# Antibody swaps against a Chitinophagaceae acyltransferase domain protein

Target sequence: MKFDKPVPLTEIAALINAELIGNTTAMATGLNEIHKVEHGDLVFVDHPKYYDTCIRSAASFIIINKQTDFPEEKALLITPDPFEAYQTLVRHFRPFMPSMKMISETSSAGEGMPRANE

Starting Fv: VH: QVQLKESGPGLVAPSQSLSITCTVSGFSLTSYNVNWIRQPPGKGLEWLGMIYRSGDTDYNSALKSRLSITKDNSKSQVFLKMNSLQTDDTARYYCARELGEDGDGGISAYWGQGTLVTVSA VL: DIQMTQTTSSLSASLGDRVTISCRASHDVRFYLNWYQQKPDGTLKLLIYYSDVLDSGVPSRFSGSGSGTDYSLTISNLEQEDVATYFCQQTVGDTDTFGGGTKLEIK

Here is the predicted structure of the unmutated complex.
Amino acid sequence: MKFDKPVPLTEIAALINAELIGNTTAMATGLNEIHKVEHGDLVFVDHPKYYDTCIRSAASFIIINKQTDFPEEKALLITPDPFEAYQTLVRHFRPFMPSMKMISETSSAGEGMPRANE
Amino acid sequence: QVQLKESGPGLVAPSQSLSITCTVSGFSLTSYNVNWIRQPPGKGLEWLGMIYRSGDTDYNSALKSRLSITKDNSKSQVFLKMNSLQTDDTARYYCARELGEDGDGGISAYWGQGTLVTVSA
Amino acid sequence: DIQMTQTTSSLSASLGDRVTISCRASHDVRFYLNWYQQKPDGTLKLLIYYSDVLDSGVPSRFSGSGSGTDYSLTISNLEQEDVATYFCQQTVGDTDTFGGGTKLEIK
């Protein structure tokens, strides 16, 4: 997913209670799973068998459960449960309420449903 | 050209140890992880474990007490040892190289042809 | 350990058909799901990794899909060379596990 605006890594680290190391002044532009990542994305990894894959990926920032070597232009967000942290970020940044413009463009305008479309 | 070839004992008695050698070519064991998988006759695939390019290992939790995976990078060989064999350890044993350098988490892209091991009195 | 289930153990189809092979995990495997082809001679080949990425040299008539616990392999325009057994594999857990396999035959 892409963020509406770039988000400071310090804000992301606070949301997930992670230790932030590396390029700590950077801004994240989205988050994705390993097979869809692009530059500016956060990715998560929680098993050593995928550490190198995630660190060598296009992702700029890695939510990880253990400190490891990484390129100086990237950053680690260290937390005990990277998957739960990733899901927390997905819920936090995924808008739920559609705009009135989106409602008038959809066939469900009369129901006012609280669920967002991403 | 990437190749892997397993060489094992063929027939082994119960309670003995199994030793299988995987000889590789076309890539370096210092760059790629190698997995071991077995298949009992007429049955599905069972992952046994892996050795990382670093020499670290992961094992199937059910078999961990009986397994040892080692390698010799200079000889391009990976070794599987399994202790306390029983008849249900009869299977075709495969080694496989992971897809890319530095770990693809058990994605076995290049397979050997496998070696049949029969455990019988 | 995460259990992988391929409910269909055997499938028969005609040349040119579209077939779908299902794989279900006991736990969310987060796209860490691979598909392998085993030919009748026992030869194993990687088809798909990360649920939907085709390995190099795999024909485009193969595709993968799914998320969470439910995944599928689709073969369009079935050819005689596709006679094989197909296995899914999860690699998210500490122990990798395979589905029981789906044997595909041409009738």

The target is a UDP-3-O-[3-hydroxymyristoyl] glucosamine N-acyltransferase non-repeat region domain-containing protein from a Chitinophagaceae bacterium. Its binding site spans loop residues E33 to K36, D46 and H47, strand residue F44, and helical residues P48 to Y50, D52, T53, R56 and F83.

Nothing here is measured: all structures and effects on binding are model predictions. Antibody residues are marked VH or VL and numbered sequentially along each chain. Each candidate is built on and compared with the working design, the best so far.

## VL V92N

VL V92, in CDR-L3, only grazes target H47 and K49. The swap is expected to enhance affinity and enters the working design.

Asparagine makes the same faint contacts, while VH G105 loses a hydrogen bond to target Y50, and VL R30 and Y32 lose packing on target F44 and I34, respectively. These changes do not explain the gain.

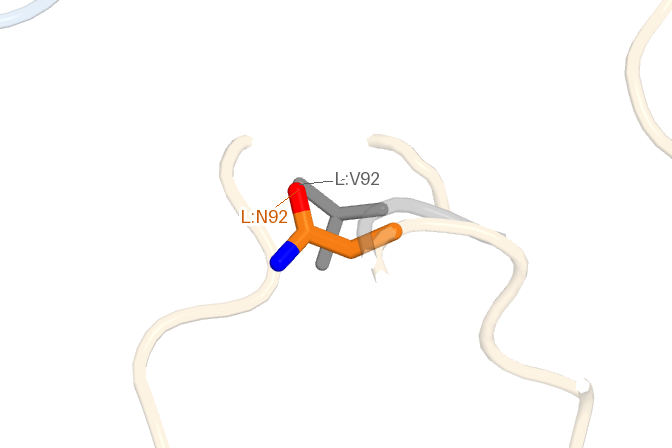
VL V92N, with no target residue near enough to draw; close-ups show old side chains in gray, new ones in orange and target residues in blue. Only one of the repeated predictions is pictured each time, with dashes for its possible hydrogen bonds; some don't hold up in repeat predictions, and the text doesn't count them.

## VL D28E/Y50H

VL D28 in CDR-L1 brushes target F83, and VL Y50 in CDR-L2 packs against target I34 and H35. Together the swaps are expected to reduce affinity, so neither is kept.

The longer glutamate reaches target F83, but histidine retains only target H35. Lost hydrophobic contact with the isoleucine may be the cost, though neither swap is tried alone.

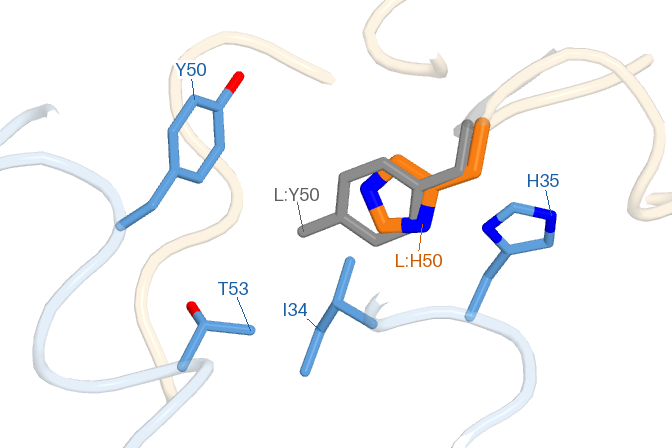
VL Y50H beside target I34, H35, Y50 and T53.

## VL R30N

In CDR-L1, VL R30 forms a salt bridge with target D46 and lies against target F83. Asparagine here is expected to reduce affinity sharply and is dropped.

The model cannot place this candidate reliably. A short, neutral side chain presumably lacks both the reach and the charge for the bridge.

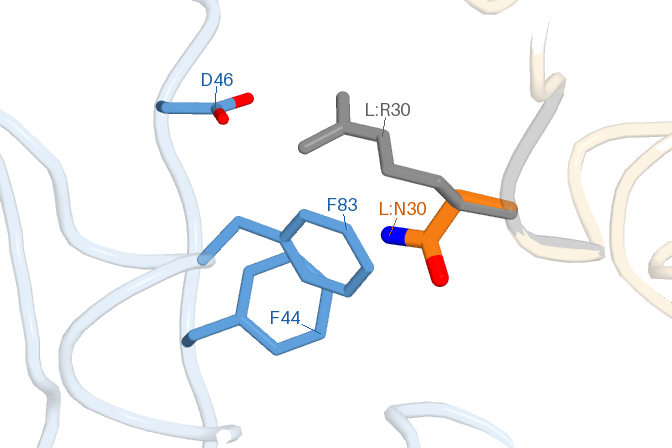
VL R30N overlaid on the earlier pose, with target F44, D46 and F83.

## VL Y32F/G93N

VL Y32 in CDR-L1 rests on target Y50, while the backbone of VL G93 in CDR-L3 hydrogen-bonds to target K49. This pair is expected to enhance affinity, and both swaps carry forward.

Both contacts survive, suggesting that the ring packs well without its hydroxyl and the backbone bond does not require glycine. The source of the gain is unclear.

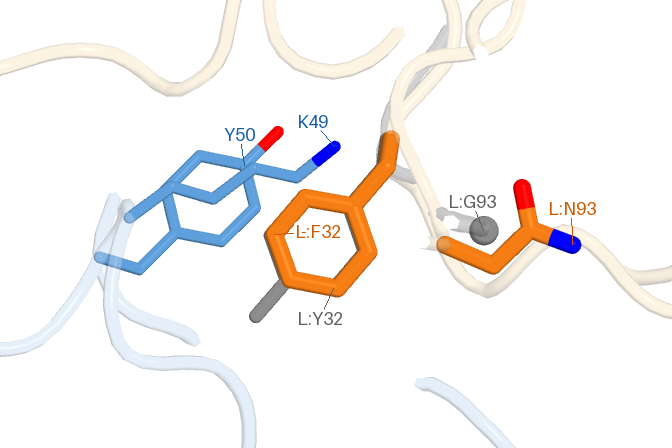
VL Y32F/G93N near target K49 and Y50, with the old binder overlaid on the new pose.

## VH Y52D

VH Y52, in CDR-H2, packs against target K49. The change is expected to reduce affinity, so tyrosine stays.

Aspartate finds no stable partner, despite the lysine's opposite charge. VH G105 gains a backbone bond to target K49, and VL D52 loses a salt bridge with target K36. A ring against the lysine's hydrocarbon stem probably serves better than a short acid.

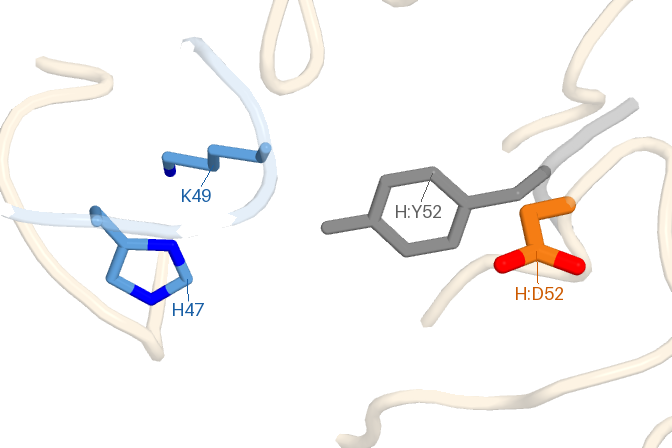
VH Y52D with target H47 and K49.

## VH G105S and VL F32H

VH G105 in CDR-H3 now sits in light contact with target K49 and Y50, and VL F32 packs on that same tyrosine. The combination is expected to reduce affinity greatly and is discarded.

No dependable pose emerges. Serine may crowd the loop, or the more polar histidine may pack poorly; their effects cannot be separated.

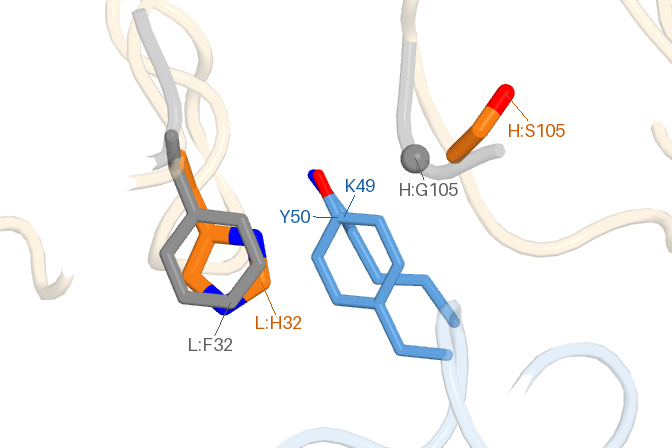
VH G105S and VL F32H around target K49 and Y50.

## VH D104M and VL F31L

VH D104 in CDR-H3 skims target K49, Y50 and T53. VL F31 in CDR-L1 covers target E33, I34, H35 and F44. These swaps are expected to reduce affinity, leaving the working design unchanged.

Methionine adds no packing, leucine only grazes target E33 and H35, and the pose shifts. VH Y52 and D102 gain hydrogen bonds, but VH D102 stops packing on target D52 and VL D52 loses its salt bridge. Thinner packing overall may be responsible.

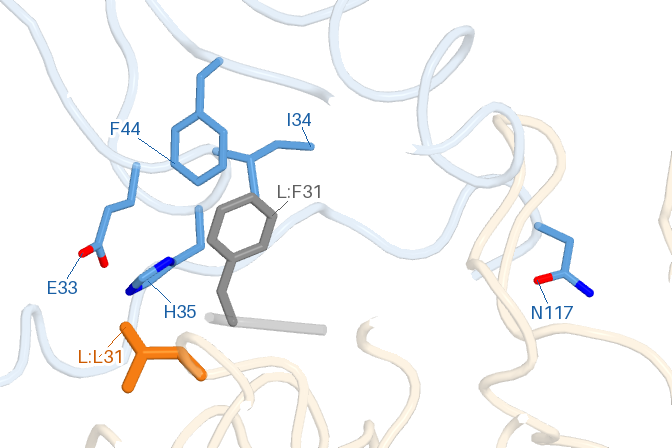
VL F31L near target E33, I34, H35 and F44.

## VH G105R and VL D52L

VH G105 lightly touches target K49 and Y50. VL D52, in CDR-L2, hydrogen-bonds to target H35 and forms a salt bridge with target K36. The candidate is expected to reduce affinity substantially and is set aside.

Its placement is uncertain. Arginine would put bulk and positive charge beside a lysine, while leucine can make neither of aspartate's polar bonds. Either could matter.

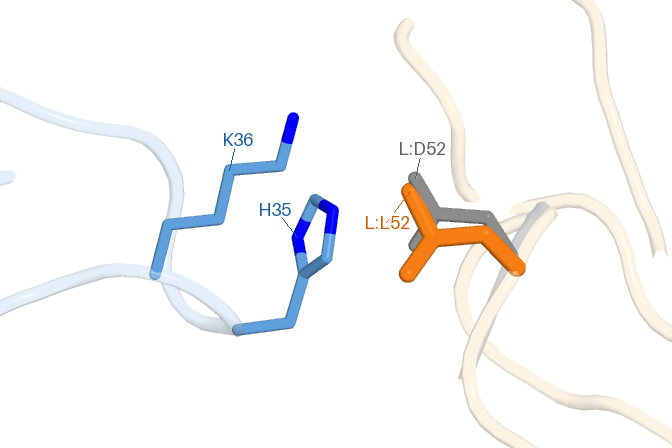
VL D52L overlaid on the earlier pose, with target H35 and K36.

## VL V53D

VL V53 in CDR-L2 packs against target H35. Aspartate is expected to leave affinity about the same, and valine is retained.

The new side chain makes only slight contact with the histidine, suggesting that this packing contributes little.

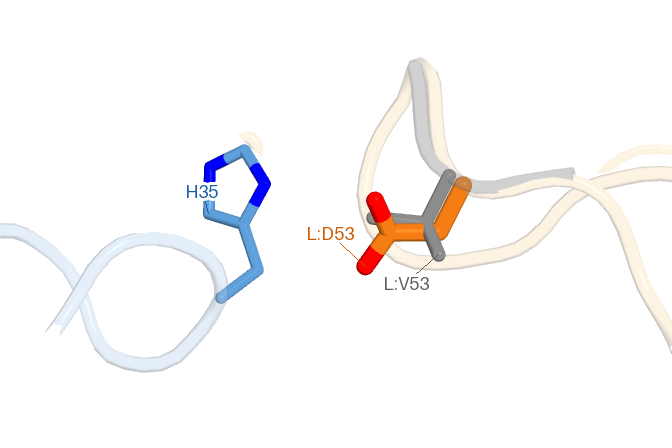
VL V53D beside target H35.

## VH D102Y and VL F31I

VH D102 in CDR-H3 lies against target D52, T53 and R56, and VL F31 against target E33, I34, H35 and F44. The two swaps are expected to enhance affinity and join the working design.

Tyrosine packs on target D52 and R56, and isoleucine on target E33 and H35. VH G105 regains its backbone bond to target Y50, while VL D52 loses its salt bridge. Tyrosine may relieve repulsion from the target aspartate and offer the arginine an aromatic face, but neither swap can be credited alone.

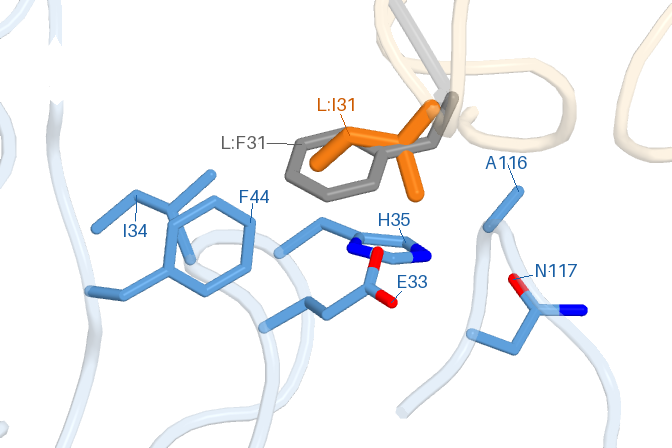
VL F31I near target E33, I34, H35 and F44.

## VH G105W and VL D94L

The VH G105 backbone now hydrogen-bonds to target Y50 and to the backbone of target K49. VL D94 in CDR-L3 hydrogen-bonds to target H47. This pairing is expected to reduce affinity severely and is not adopted.

The complex has no trustworthy pose. Tryptophan may not fit where the main chain approaches so closely, and leucine cannot replace aspartate's hydrogen bond.

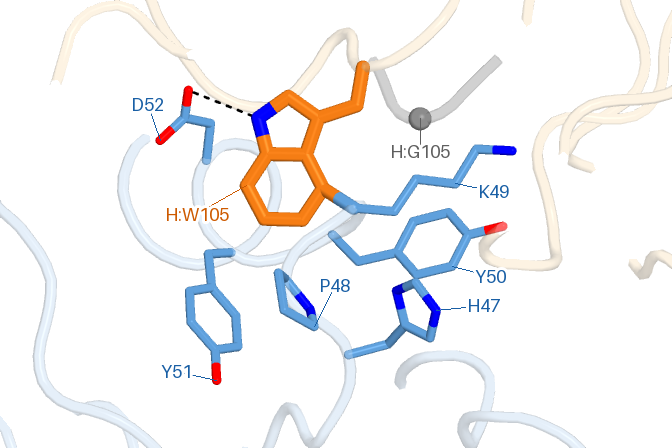
VH G105W beside target H47 to D52.

## VH Y102V/G105L

VH Y102 packs on target D52 and R56, while VH G105 bonds to target K49 and Y50. Changing both is expected to reduce affinity by a wide margin, so both residues stay.

The model settles on no convincing arrangement. Valine offers less surface than tyrosine, and leucine could push CDR-H3 off the helix.

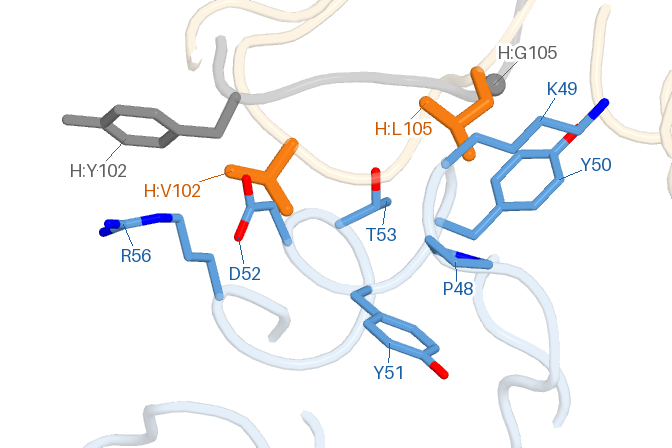
VH Y102V/G105L overlaid on the earlier pose, with target P48 to T53 and R56.

## VL R30M

VL R30 still pairs with target D46 and packs on target F83. Methionine is expected to reduce affinity steeply and is rejected.

The binding position is unresolved. Methionine keeps much of arginine's length, which points to the charged tip as the missing feature.

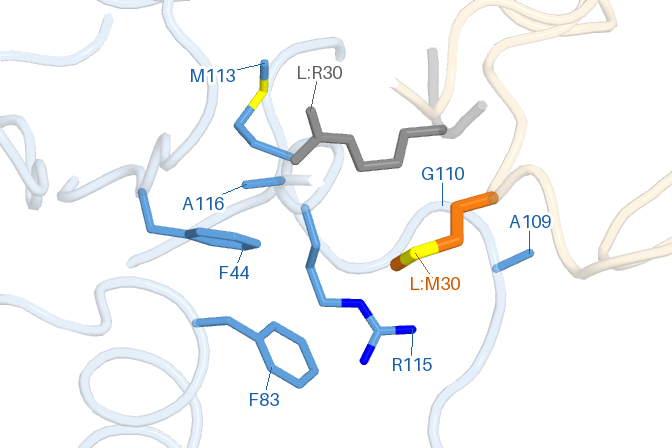
VL R30M near target F44, F83 and R115.

## VL D28Y

VL D28 makes marginal contact with target F83. Tyrosine is expected to reduce affinity and goes no further.

Like glutamate earlier, it packs on target F83 without a predicted benefit. The contacts leave the loss unexplained.

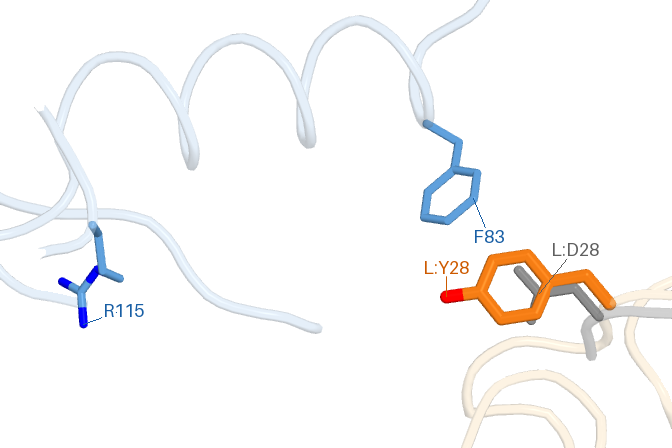
VL D28Y with target F83 and R115.

## VH G105I and VL V53N

VH G105 makes backbone bonds to target K49 and Y50, and VL V53 rests on target H35. The swaps are expected to reduce affinity markedly, and neither carries forward.

Isoleucine packs on target K49 and Y50 in place of those bonds, while asparagine only brushes target H35. VL R30 gains packing on target F44, but VH Y52, VH Y102 and VL Y50 lose it on target K49, D52 and I34, respectively. Since VL V53D was tolerated, bulk at VH 105 is the likelier cause.

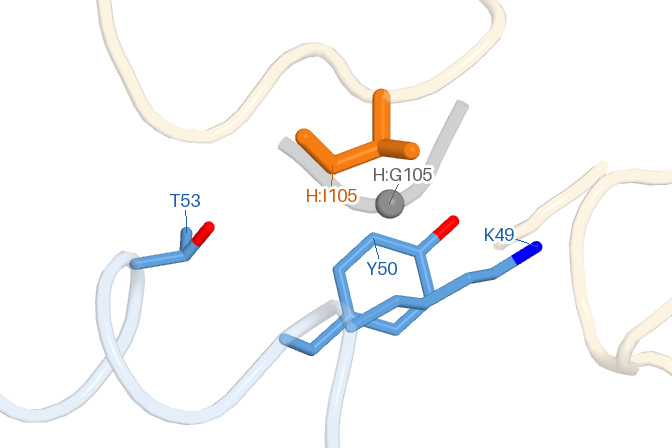
VH G105I against target K49, Y50 and T53.

## VL R30A

VL R30 contacts target D46 and F83. Trimming it to alanine is expected to reduce affinity heavily, so arginine remains.

No credible pose results. Alanine, asparagine and methionine all lack positive charge, which fits a central role for the salt bridge.

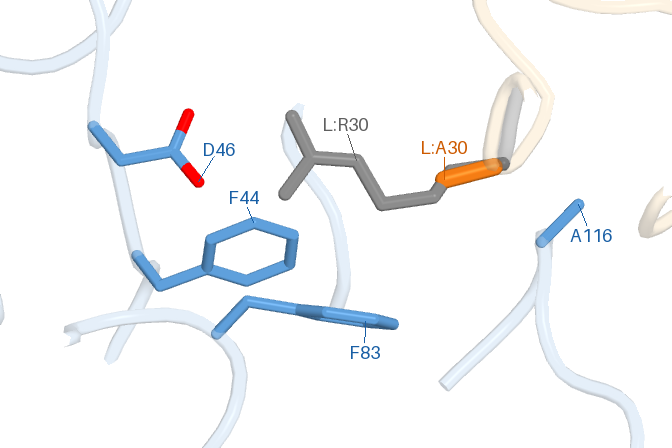
VL R30A overlaid on the earlier pose, with target F44, D46 and F83.

## What the predictions favor

The best design carries VH D102Y and VL F31I/Y32F/V92N/G93N. It is expected to enhance affinity greatly over the start, with moderate confidence in the modelled interface.

Final Fv: VH: QVQLKESGPGLVAPSQSLSITCTVSGFSLTSYNVNWIRQPPGKGLEWLGMIYRSGDTDYNSALKSRLSITKDNSKSQVFLKMNSLQTDDTARYYCARELGEYGDGGISAYWGQGTLVTVSA VL: DIQMTQTTSSLSASLGDRVTISCRASHDVRIFLNWYQQKPDGTLKLLIYYSDVLDSGVPSRFSGSGSGTDYSLTISNLEQEDVATYFCQQTNNDTDTFGGGTKLEIK

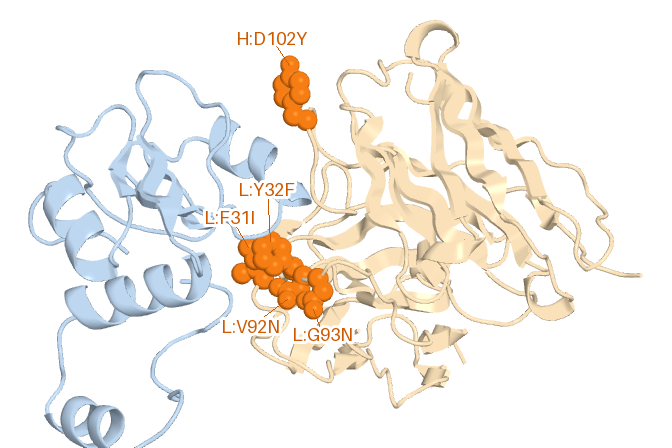
The final complex, with the target pale blue, the binder pale orange and changed side chains as orange spheres.

The predictions favor a long, positive side chain at VL 30, reaching target D46. They also favor glycine at VH 105, its backbone bonded to target K49 and Y50, although every replacement there came with a second swap.

Target K49 and Y50 form the hub. The lysine takes packing from VH Y52, a salt bridge from VL D96 and backbone bonds from VL T91 and N93, while the tyrosine meets the rings of VL F32 and Y50. Nearby, VH R53 pairs with target D52, VH G103 bonds to target T53 and VL D94 to target H47. Packing on the flanks comes from VH Y102 at target D52 and R56, VL I31 at target E33 and H35, and VL Y50 at target I34 and H35.

The models argue against neutral residues at VL 30, added side chains at VH 105, a short acid at VH 52, and enlarging VL 28 simply to reach target F83.